Researcher: The target is serine O-acetyltransferase from Lactobacillaceae: MFILKETKDKIKADWYRYEEKDFSLLRVLFKVLIKTYISPSAVSFAFLFWLRLYQNKNLLLKVLSRYKLARFSLKYGVDISRNARIGKGAYFPHATVGLVLRGNVVIGKNLTCLHGVTIGNNGKTSHGYTRLGDNCFIGAGAKIFGNVSIGNNVTIGGGAVVVSDLPDGVTVVGVPARIVSHEITVKG

The starting design is a 64-residue minibinder: NKYIEKMKEYAEYLKSKGDEEAKEILEEIELMIEVLEKYPKLFTEEKIFIIYIFSKVLYEEYLQ

Predicted complex (target, then binder):
């Protein structure tokens, strides 16, 4: 229960980024096993589902999910490290189209990540991490290279190429990415 | 189907226990069984096996 509960909590948080219907394990399994034939958003949810199971301590879930993740790579042309750590409540609205997450990637809660995004080390022998905080938005076609540290509540514009650390609350655009605004503050 | 029969065995055991954790897991497993039996053409053998794995993990976590 404790081990499955932790993974279930992550999947539940992901579920509510995709669906208004109440979470249940059966609804999740139906989306993952059946709706992937007819829904692009079901594909990216299924990817998250198998990734979270792969990172569970239960050996049976790990073996099953390893197989399913391998088939995702073959079927959808996606290249994602099984060791990528993505906080709960992740949302990939355009399936896994063009998604590449390689290297030591750690991302906080409530990620929104559009299609065509690449996150990876810039060097082959890098020992560091690419880190993003909570509540980040990554626009379509953005690239994040190297061992950069990106804060919370950061918006990365479509097609931006991030090669430097970013503080909390900024919006960046361009190649190379540059800050075009700080924290959007909504008063009352 | 051998996986559905095993899931029914898990359900029967959980019915015998009666505590709140058993009731919650039982509800999930019974709904899985109901859907698998109601829509047999929708669920291939592989999908039944996957659902069975989840019922087995839930059951084993109850047992400790």
């Amino acid at each position: 229960m404790f081990i499955l509960k932790e993974t279930k909590d992550k999947i539940k948080a992901d579920w509510y980024r995709y669906e208004e219907k109440d979470f249940s394990l059966l609804r999740v399994l139906f989306k993952v096993l059946i709706k992937t034939y007819i829904s692009p958003s079901a594909v990216s949810f299924a990817f998250l589902f198998w990734l979270r199971l792969y990172q569970n301590k239960n050996l049976l879930l790990k073996v099953l999910s390893r197989y399913k993740l391998a088939r995702f790579s073959l079927k959808y042309g996606v290249d994602i490290s099984r060791n990528a750590r993505i906080g709960k409540g992740a949302y990939f609205p355009h399936a896994t189209v063009g998604l590449v997450l390689r290297g030591n990637v750690v991302i906080g809660k409530n990620l929104t990540c559009l299609h065509g995004v690449t996150i990876g080390n810039n060097g082959k022998t890098s020992h560091g991490y690419t880190r993003l905080g909570d509540n980040c938005f990554i626009g379509a076609g953005a690239k994040i290279f190297g061992n950069v540290s990106i804060g919370n509540n950061v918006t990365i514009g479509g097609g931006a190429v991030v090669v430097s650390d970013l503080p909390d609350g900024v919006t960046v655009v361009g190649v190379p990415a540059r800050i075009v605004s700080h924290e959007i503050t909504v008063k009352g | 189907n051998k996986y559905i029969e095993k899931m029914k065995e898990y359900a029967e055991y959980l019915k015998s226990k009666g505590d709140e954790e058993a009731k919650e897991i039982l509800e999930e497993i019974e709904l899985m069984i109901e859907v698998l039996e109601k829509y047999p053409k929708l669920f291939t053998e592989e999908k039944i096996f996957i659902i069975y794995i989840f019922s087995k993990v839930l059951y084993e976590e109850y047992l400790q």

Where do they meet?

Modeller: At a mostly helical, hydrophobic patch including target Leu4, Leu25, Leu26, Leu33, Ile34, Phe49, Leu60 and Leu61. The binder covers it with helix 3, helped by helix 2 and the connecting loop. All structures and binding effects here are computed predictions, not measurements.

Researcher: What happens with Met32 to Arg and Val35 to Ile in the binder?

Modeller: These helix 2 residues rest on target Leu25 and Leu26, respectively. The pair is predicted to weaken binding greatly, with no reliable placement of the binder. Arginine's charge may be poorly accommodated among leucines.

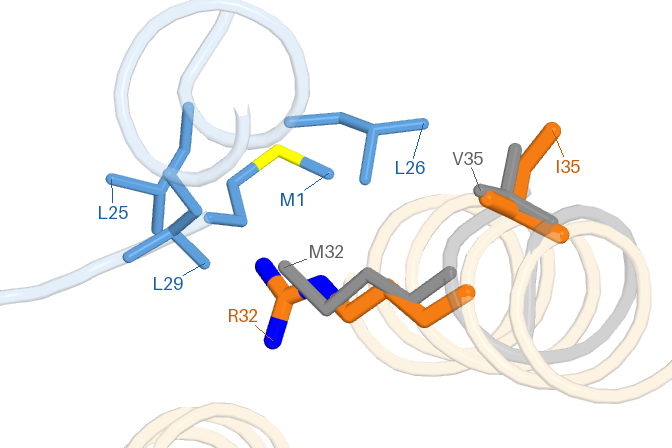
Met32 to Arg and Val35 to Ile near target Leu25 and Leu26, with old side chains gray, new ones orange and target residues blue. The close-ups each come from a single predicted structure, whose polar contacts are dashed; the text follows the consensus of the predictions, so the two can differ.

Researcher: And Glu28 to Pro, Leu42 to Phe, Glu46 to Tyr and Glu61 to Asp?

Modeller: Glu28 grazes target Leu25, and loop residue Leu42 meets target Phe30 and Ile34. Glu46 forms a salt bridge with target Lys68, while Glu61 hydrogen-bonds to target Leu4's backbone. Predicted binding is much weaker, and the pose is uncertain. Proline could disrupt helix 2, though its effect is not isolated.

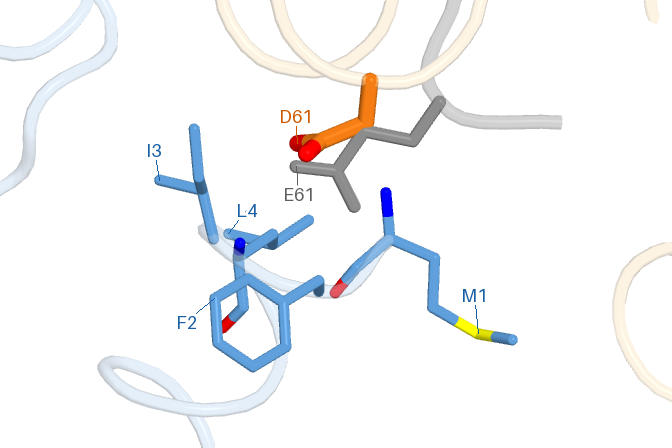
Glu61 to Asp near target Met1 and Leu4, overlaid on the earlier pose.

Researcher: What about Leu42 to Ile and Phe54 to Trp?

Modeller: Leu42 touches target Phe30 and Ile34, while Phe54, on helix 3, sits among target Leu25, Leu29, Phe49, Leu53 and Leu61. This step is predicted to weaken binding sharply. No dependable complex emerges, perhaps because tryptophan is too bulky for that hollow.

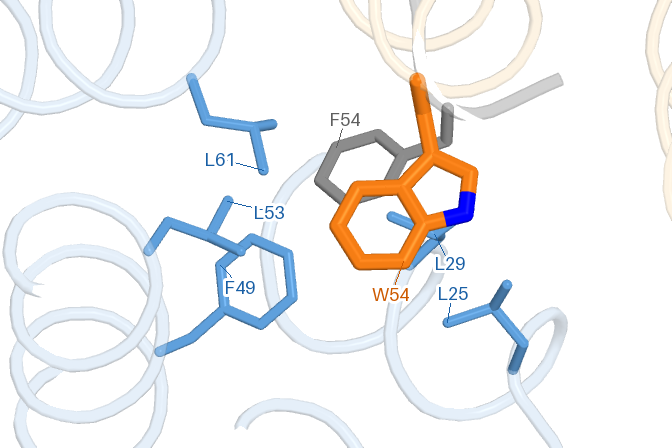
Phe54 to Trp among target Leu25, Leu29, Phe49, Leu53 and Leu61.

Researcher: How do Glu20 to Lys and Lys56 to Tyr fare?

Modeller: Glu20, on helix 2, has no lasting target contact, and Lys56, on helix 3, lies against target Leu60. The mutations are predicted to strengthen binding, and both enter the working design. Tyr56 meets the same leucine, probably offering it a broader nonpolar face, although Lys20 may also contribute.

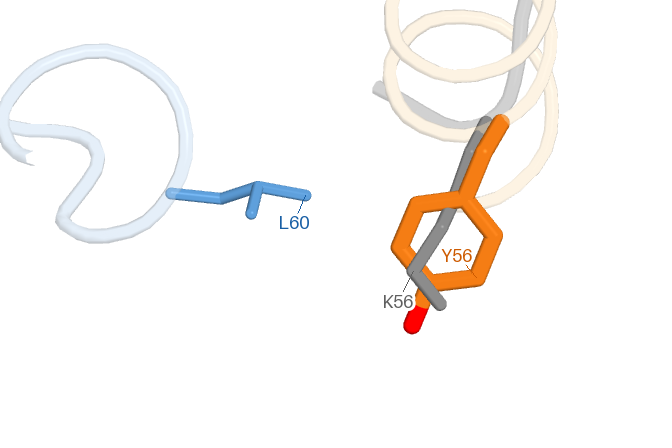
Lys56 to Tyr beside target Leu60.

Researcher: What of Ile25 to Val, Lys47 to Phe, Ile51 to Val and Phe54 to Gln?

Modeller: Binder Ile25 touches target Met1. Lys47 lies along target Leu33 and Ile34 and hydrogen-bonds to target Tyr37, Ile51 meets target Leu33, and Phe54 fills the hollow. Binding is predicted to weaken greatly, leaving the pose unresolved. Burying polar glutamine while trimming hydrophobic side chains is probably costly.

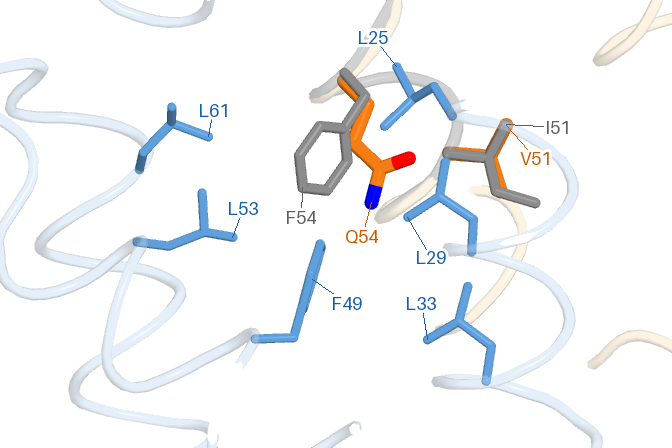
Phe54 to Gln and Ile51 to Val near target Leu33 and Phe49, overlaid on the earlier pose.

Researcher: And Leu42 to Ile, Glu46 to Ser, Lys47 to Val and Ile53 to Leu?

Modeller: Leu42 touches target Phe30, Glu46 pairs with target Lys68, Lys47 bonds to target Tyr37, and Ile53 meets target Leu60. The prediction is far weaker binding. Val47 and Leu53 keep hydrophobic contacts, but Ile42 only skims target Ile34, and the salt bridge and hydrogen bond vanish. Those losses plausibly add up.

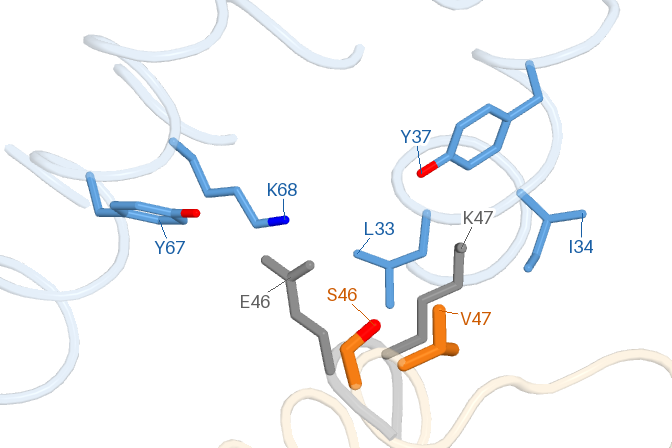
Lys47 to Val and Glu46 to Ser near target Leu33, Tyr37 and Lys68.

Researcher: What comes of Glu46 to Asp and Glu61 to Leu?

Modeller: At opposite ends of helix 3, Glu46 pairs with target Lys68 and Glu61 bonds to the backbone of target Met1 and Leu4. These mutations are predicted to weaken binding severely, with no trustworthy pose. Aspartate's shorter reach and leucine's lack of a hydrogen-bonding side chain may loosen both ends.

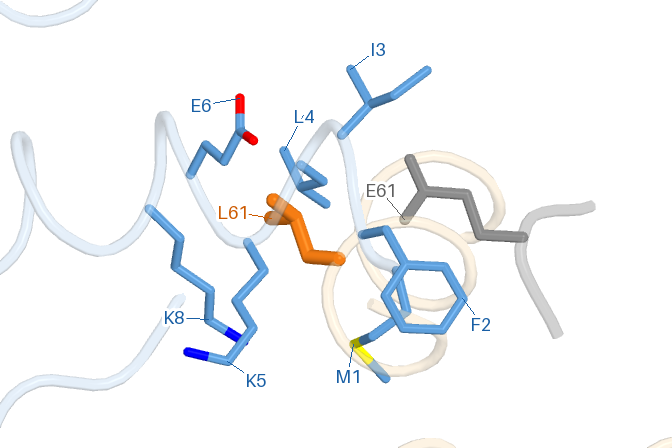
Glu61 to Leu near target Met1 and Leu4, overlaid on the earlier pose.

Researcher: And Ile51 to Leu with Phe54 to Met?

Modeller: Ile51 rests on target Leu33, and Phe54 occupies the hollow. Predicted binding weakens greatly. Leu51 shifts to target Leu29 and Met54 only brushes target Phe49, though binder Glu61 gains target Ile3. Both replacements are hydrophobic, which suggests that shape matters too.

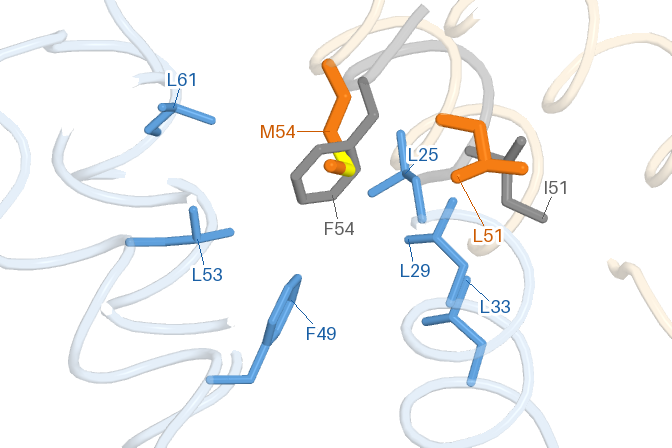
Phe54 to Met and Ile51 to Leu near target Leu29, Leu33 and Phe49.

Researcher: How about Leu58 to Ile and Glu61 to Gln?

Modeller: Leu58, on helix 3, touches target Leu4, and Glu61 bonds to the nearby target backbone. Predicted binding is essentially unchanged, so the working design stays. Ile58 loses steady contact, while Gln61 lies against target Ile3 and bonds to its backbone. That bond may substitute for the old ones.

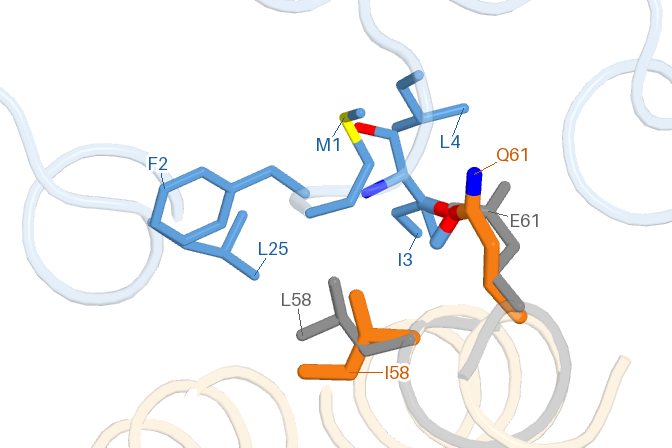
Glu61 to Gln and Leu58 to Ile near target Ile3 and Leu4.

Researcher: What do Glu46 to Tyr and Tyr56 to Ser do?

Modeller: Glu46 pairs with target Lys68, and Tyr56 covers target Leu60. The step is predicted to weaken binding. Tyr46 only grazes target Tyr67 and Lys68, and Ser56 makes no steady contact. Binder Ile50 also loses target Leu64, while binder Phe54 gains target Trp50. The lost salt bridge and packing probably outweigh that gain.

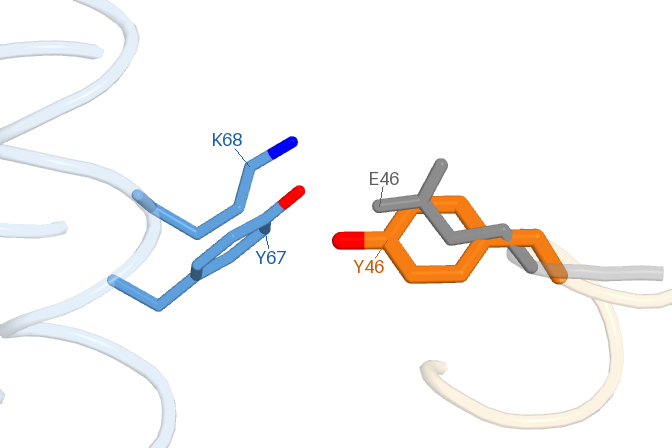
Glu46 to Tyr beside target Tyr67 and Lys68.

Researcher: And Ile53 to Val, Phe54 to His, Tyr56 to Phe and Glu61 to Asp?

Modeller: Ile53 and Tyr56 share target Leu60, Phe54 fills the hollow, and Glu61 holds the target backbone. Much weaker binding is predicted, without a settled pose. Histidine may be too polar for the hollow, and aspartate too short to reach the backbone.

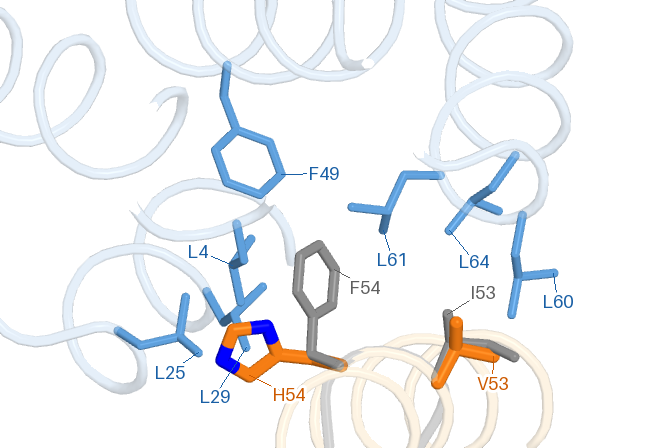
Phe54 to His and Ile53 to Val near target Phe49 and Leu60, overlaid on the earlier pose.

Researcher: What about Val35 to Thr, Lys47 to Glu, Ile53 to Asp and Glu61 to Lys?

Modeller: In order, their partners include target Leu26, Leu33, Leu60 and Met1. This set is predicted to weaken binding drastically, and the binder cannot be placed reliably. One plausible cost is putting charged aspartate against a leucine.

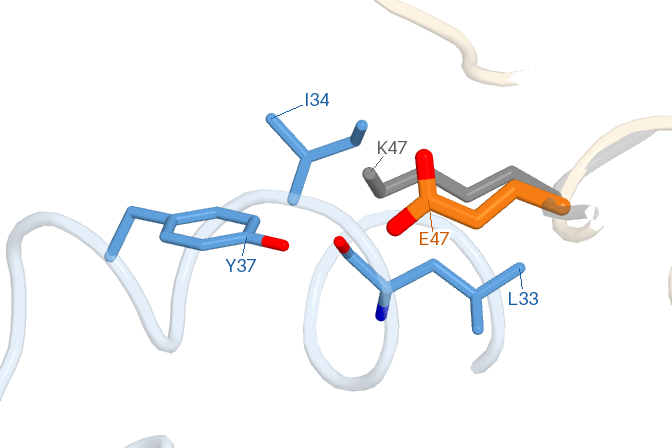
Lys47 to Glu near target Leu33, Ile34 and Tyr37, overlaid on the earlier pose.

Researcher: And Met32 to Ile, Glu34 to Asp, Phe54 to Ile and Ser55 to Val?

Modeller: Met32 touches target Leu25 and Phe54 fills the hollow, while binder Glu34 and Ser55 have no steady target partner. Together the mutations are predicted to strengthen binding, and all join the working design.

Ile32 spans target Leu25 and Leu26, Ile54 keeps only target Phe49, and Asp34 and Val55 still lack steady partners. Binder Ile50, Ile51 and Val57 gain target Lys68, Leu29 and Asn58, respectively. Compact, branched isoleucine may let helix 3 settle in a way methionine at 54 does not, but no single mutation can take the credit.

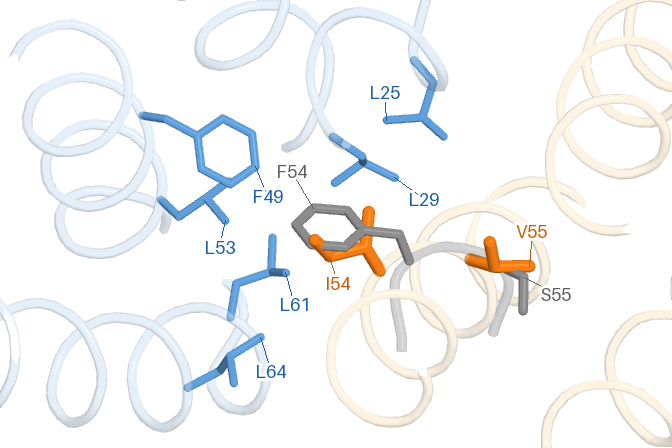
Phe54 to Ile and Ser55 to Val near target Leu29, Phe49 and Leu61.

Researcher: How do Glu28 to Thr, Phe43 to Leu, Lys47 to Gln and Glu61 to Val fare?

Modeller: Glu28 and Glu61 now bond to the backbone of target Leu25 and Met1, respectively. Loop residue Phe43 meets target Ile34, and Lys47 spans target Leu33 and Ile34. Predicted binding weakens sharply. Gln47 bonds to target Leu33's backbone and the other replacements still make contact, but both glutamate bonds disappear. Binder Ile32 loses target Leu25 and binder Val35 loses target Leu26, suggesting that helix 2 loosens.

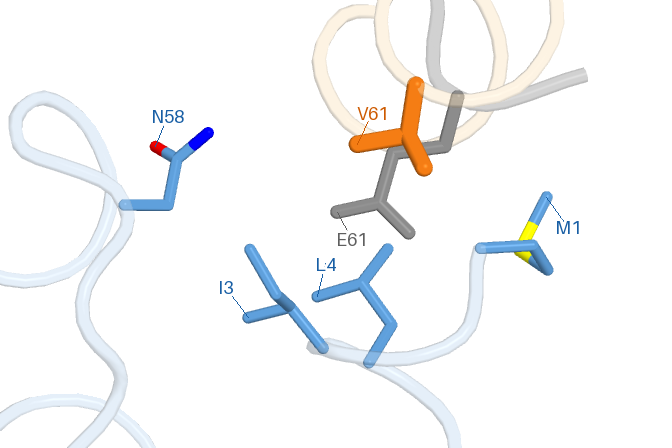
Glu61 to Val near target Met1 and Leu4.

Researcher: What of Phe43 to Ile, Lys47 to Ala, Ile50 to Val and Glu61 to Leu?

Modeller: Phe43 and Lys47 share target Ile34, Ile50 reaches target Leu33, Trp50, Leu64 and Lys68, and Glu61 bonds to target Met1. The step is predicted to weaken binding greatly, with no credible pose. Smaller side chains probably leave gaps, and leucine cannot replace glutamate's hydrogen bond.

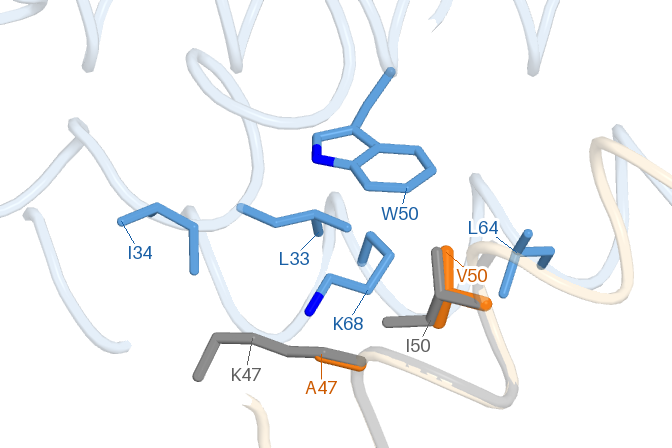
Ile50 to Val and Lys47 to Ala near target Leu33, Ile34 and Trp50, overlaid on the earlier pose.

Researcher: And Glu21 to Lys, Glu46 to Gln, Tyr56 to Lys and Leu58 to Gln?

Modeller: Glu21 brushes target Met1, and Glu46 now only skims target Tyr67 and Lys68. Tyr56 covers target Leu60, and Leu58 meets target Leu4. Far weaker binding is predicted. Neither new lysine holds a contact, Gln46 grazes target Tyr67, and Gln58 grazes target Leu25. Binder Ile54 gains target Leu25, but binder Ile53 and Val57 lose target Leu64 and Leu60, respectively. Reduced hydrophobic cover is the likely cost.

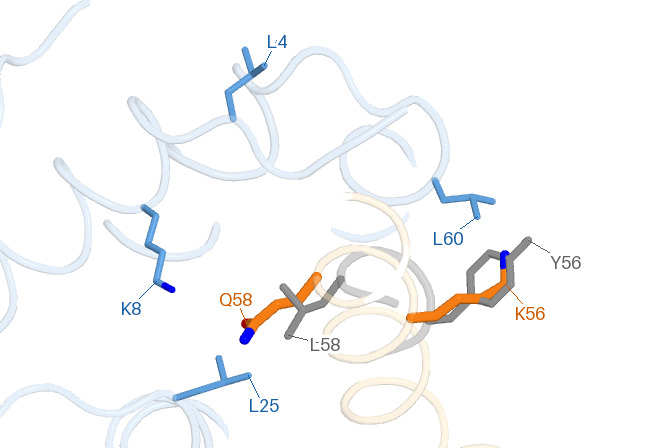
Leu58 to Gln and Tyr56 to Lys near target Leu4, Leu25 and Leu60.

Researcher: What happens with Ile54 to Tyr and Leu58 to Ile?

Modeller: Ile54 touches target Phe49, and Leu58 touches target Leu4. The pair is predicted to weaken binding severely, leaving the pose uncertain. Ile58 is tolerated alongside Gln61 in an earlier step, so suspicion falls on tyrosine, whose ring and hydroxyl may fit the hollow poorly.

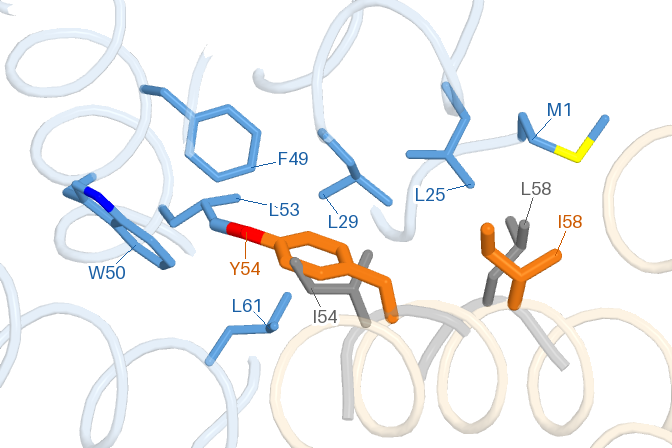
Ile54 to Tyr and Leu58 to Ile near target Leu25 and Phe49, overlaid on the earlier pose.

Researcher: Which design comes out best overall?

Modeller: The one carrying Glu20 to Lys, Met32 to Ile, Glu34 to Asp, Phe54 to Ile, Ser55 to Val and Lys56 to Tyr: NKYIEKMKEYAEYLKSKGDKEAKEILEEIELIIDVLEKYPKLFTEEKIFIIYIIVYVLYEEYLQ

It is predicted to bind far more strongly than the starting design, through a confidently modelled interface.

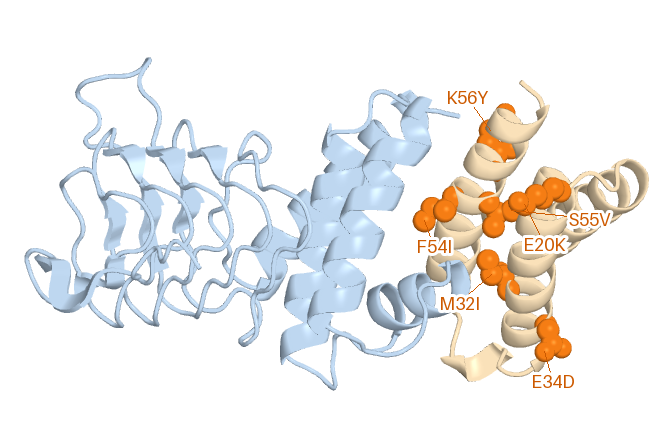
The final complex, with the target pale blue, the binder pale orange and side chains that differ from the start as orange spheres.

Researcher: What does this target want from a binder?

Modeller: The predictions favor a closely fitted aliphatic face on helix 3, made of Ile50, Ile51, Ile53, Ile54, Val57 and Leu58, with Tyr56 over target Leu60. Binder Ile32 and Val35 cover the patch at target Leu25 and Leu26, while binder Phe43's ring and Lys47's long chain cover target Ile34. At the edges, they favor side chains that hydrogen-bond to the target backbone: glutamate at binder position 28, and glutamate or perhaps glutamine at 61.

They disfavor charged or polar replacements on the hydrophobic face, trimming binder positions 47 and 50, rings larger than phenylalanine at 54, and shorter or nonpolar side chains at 61. Because every step combines mutations, each of these preferences remains an inference.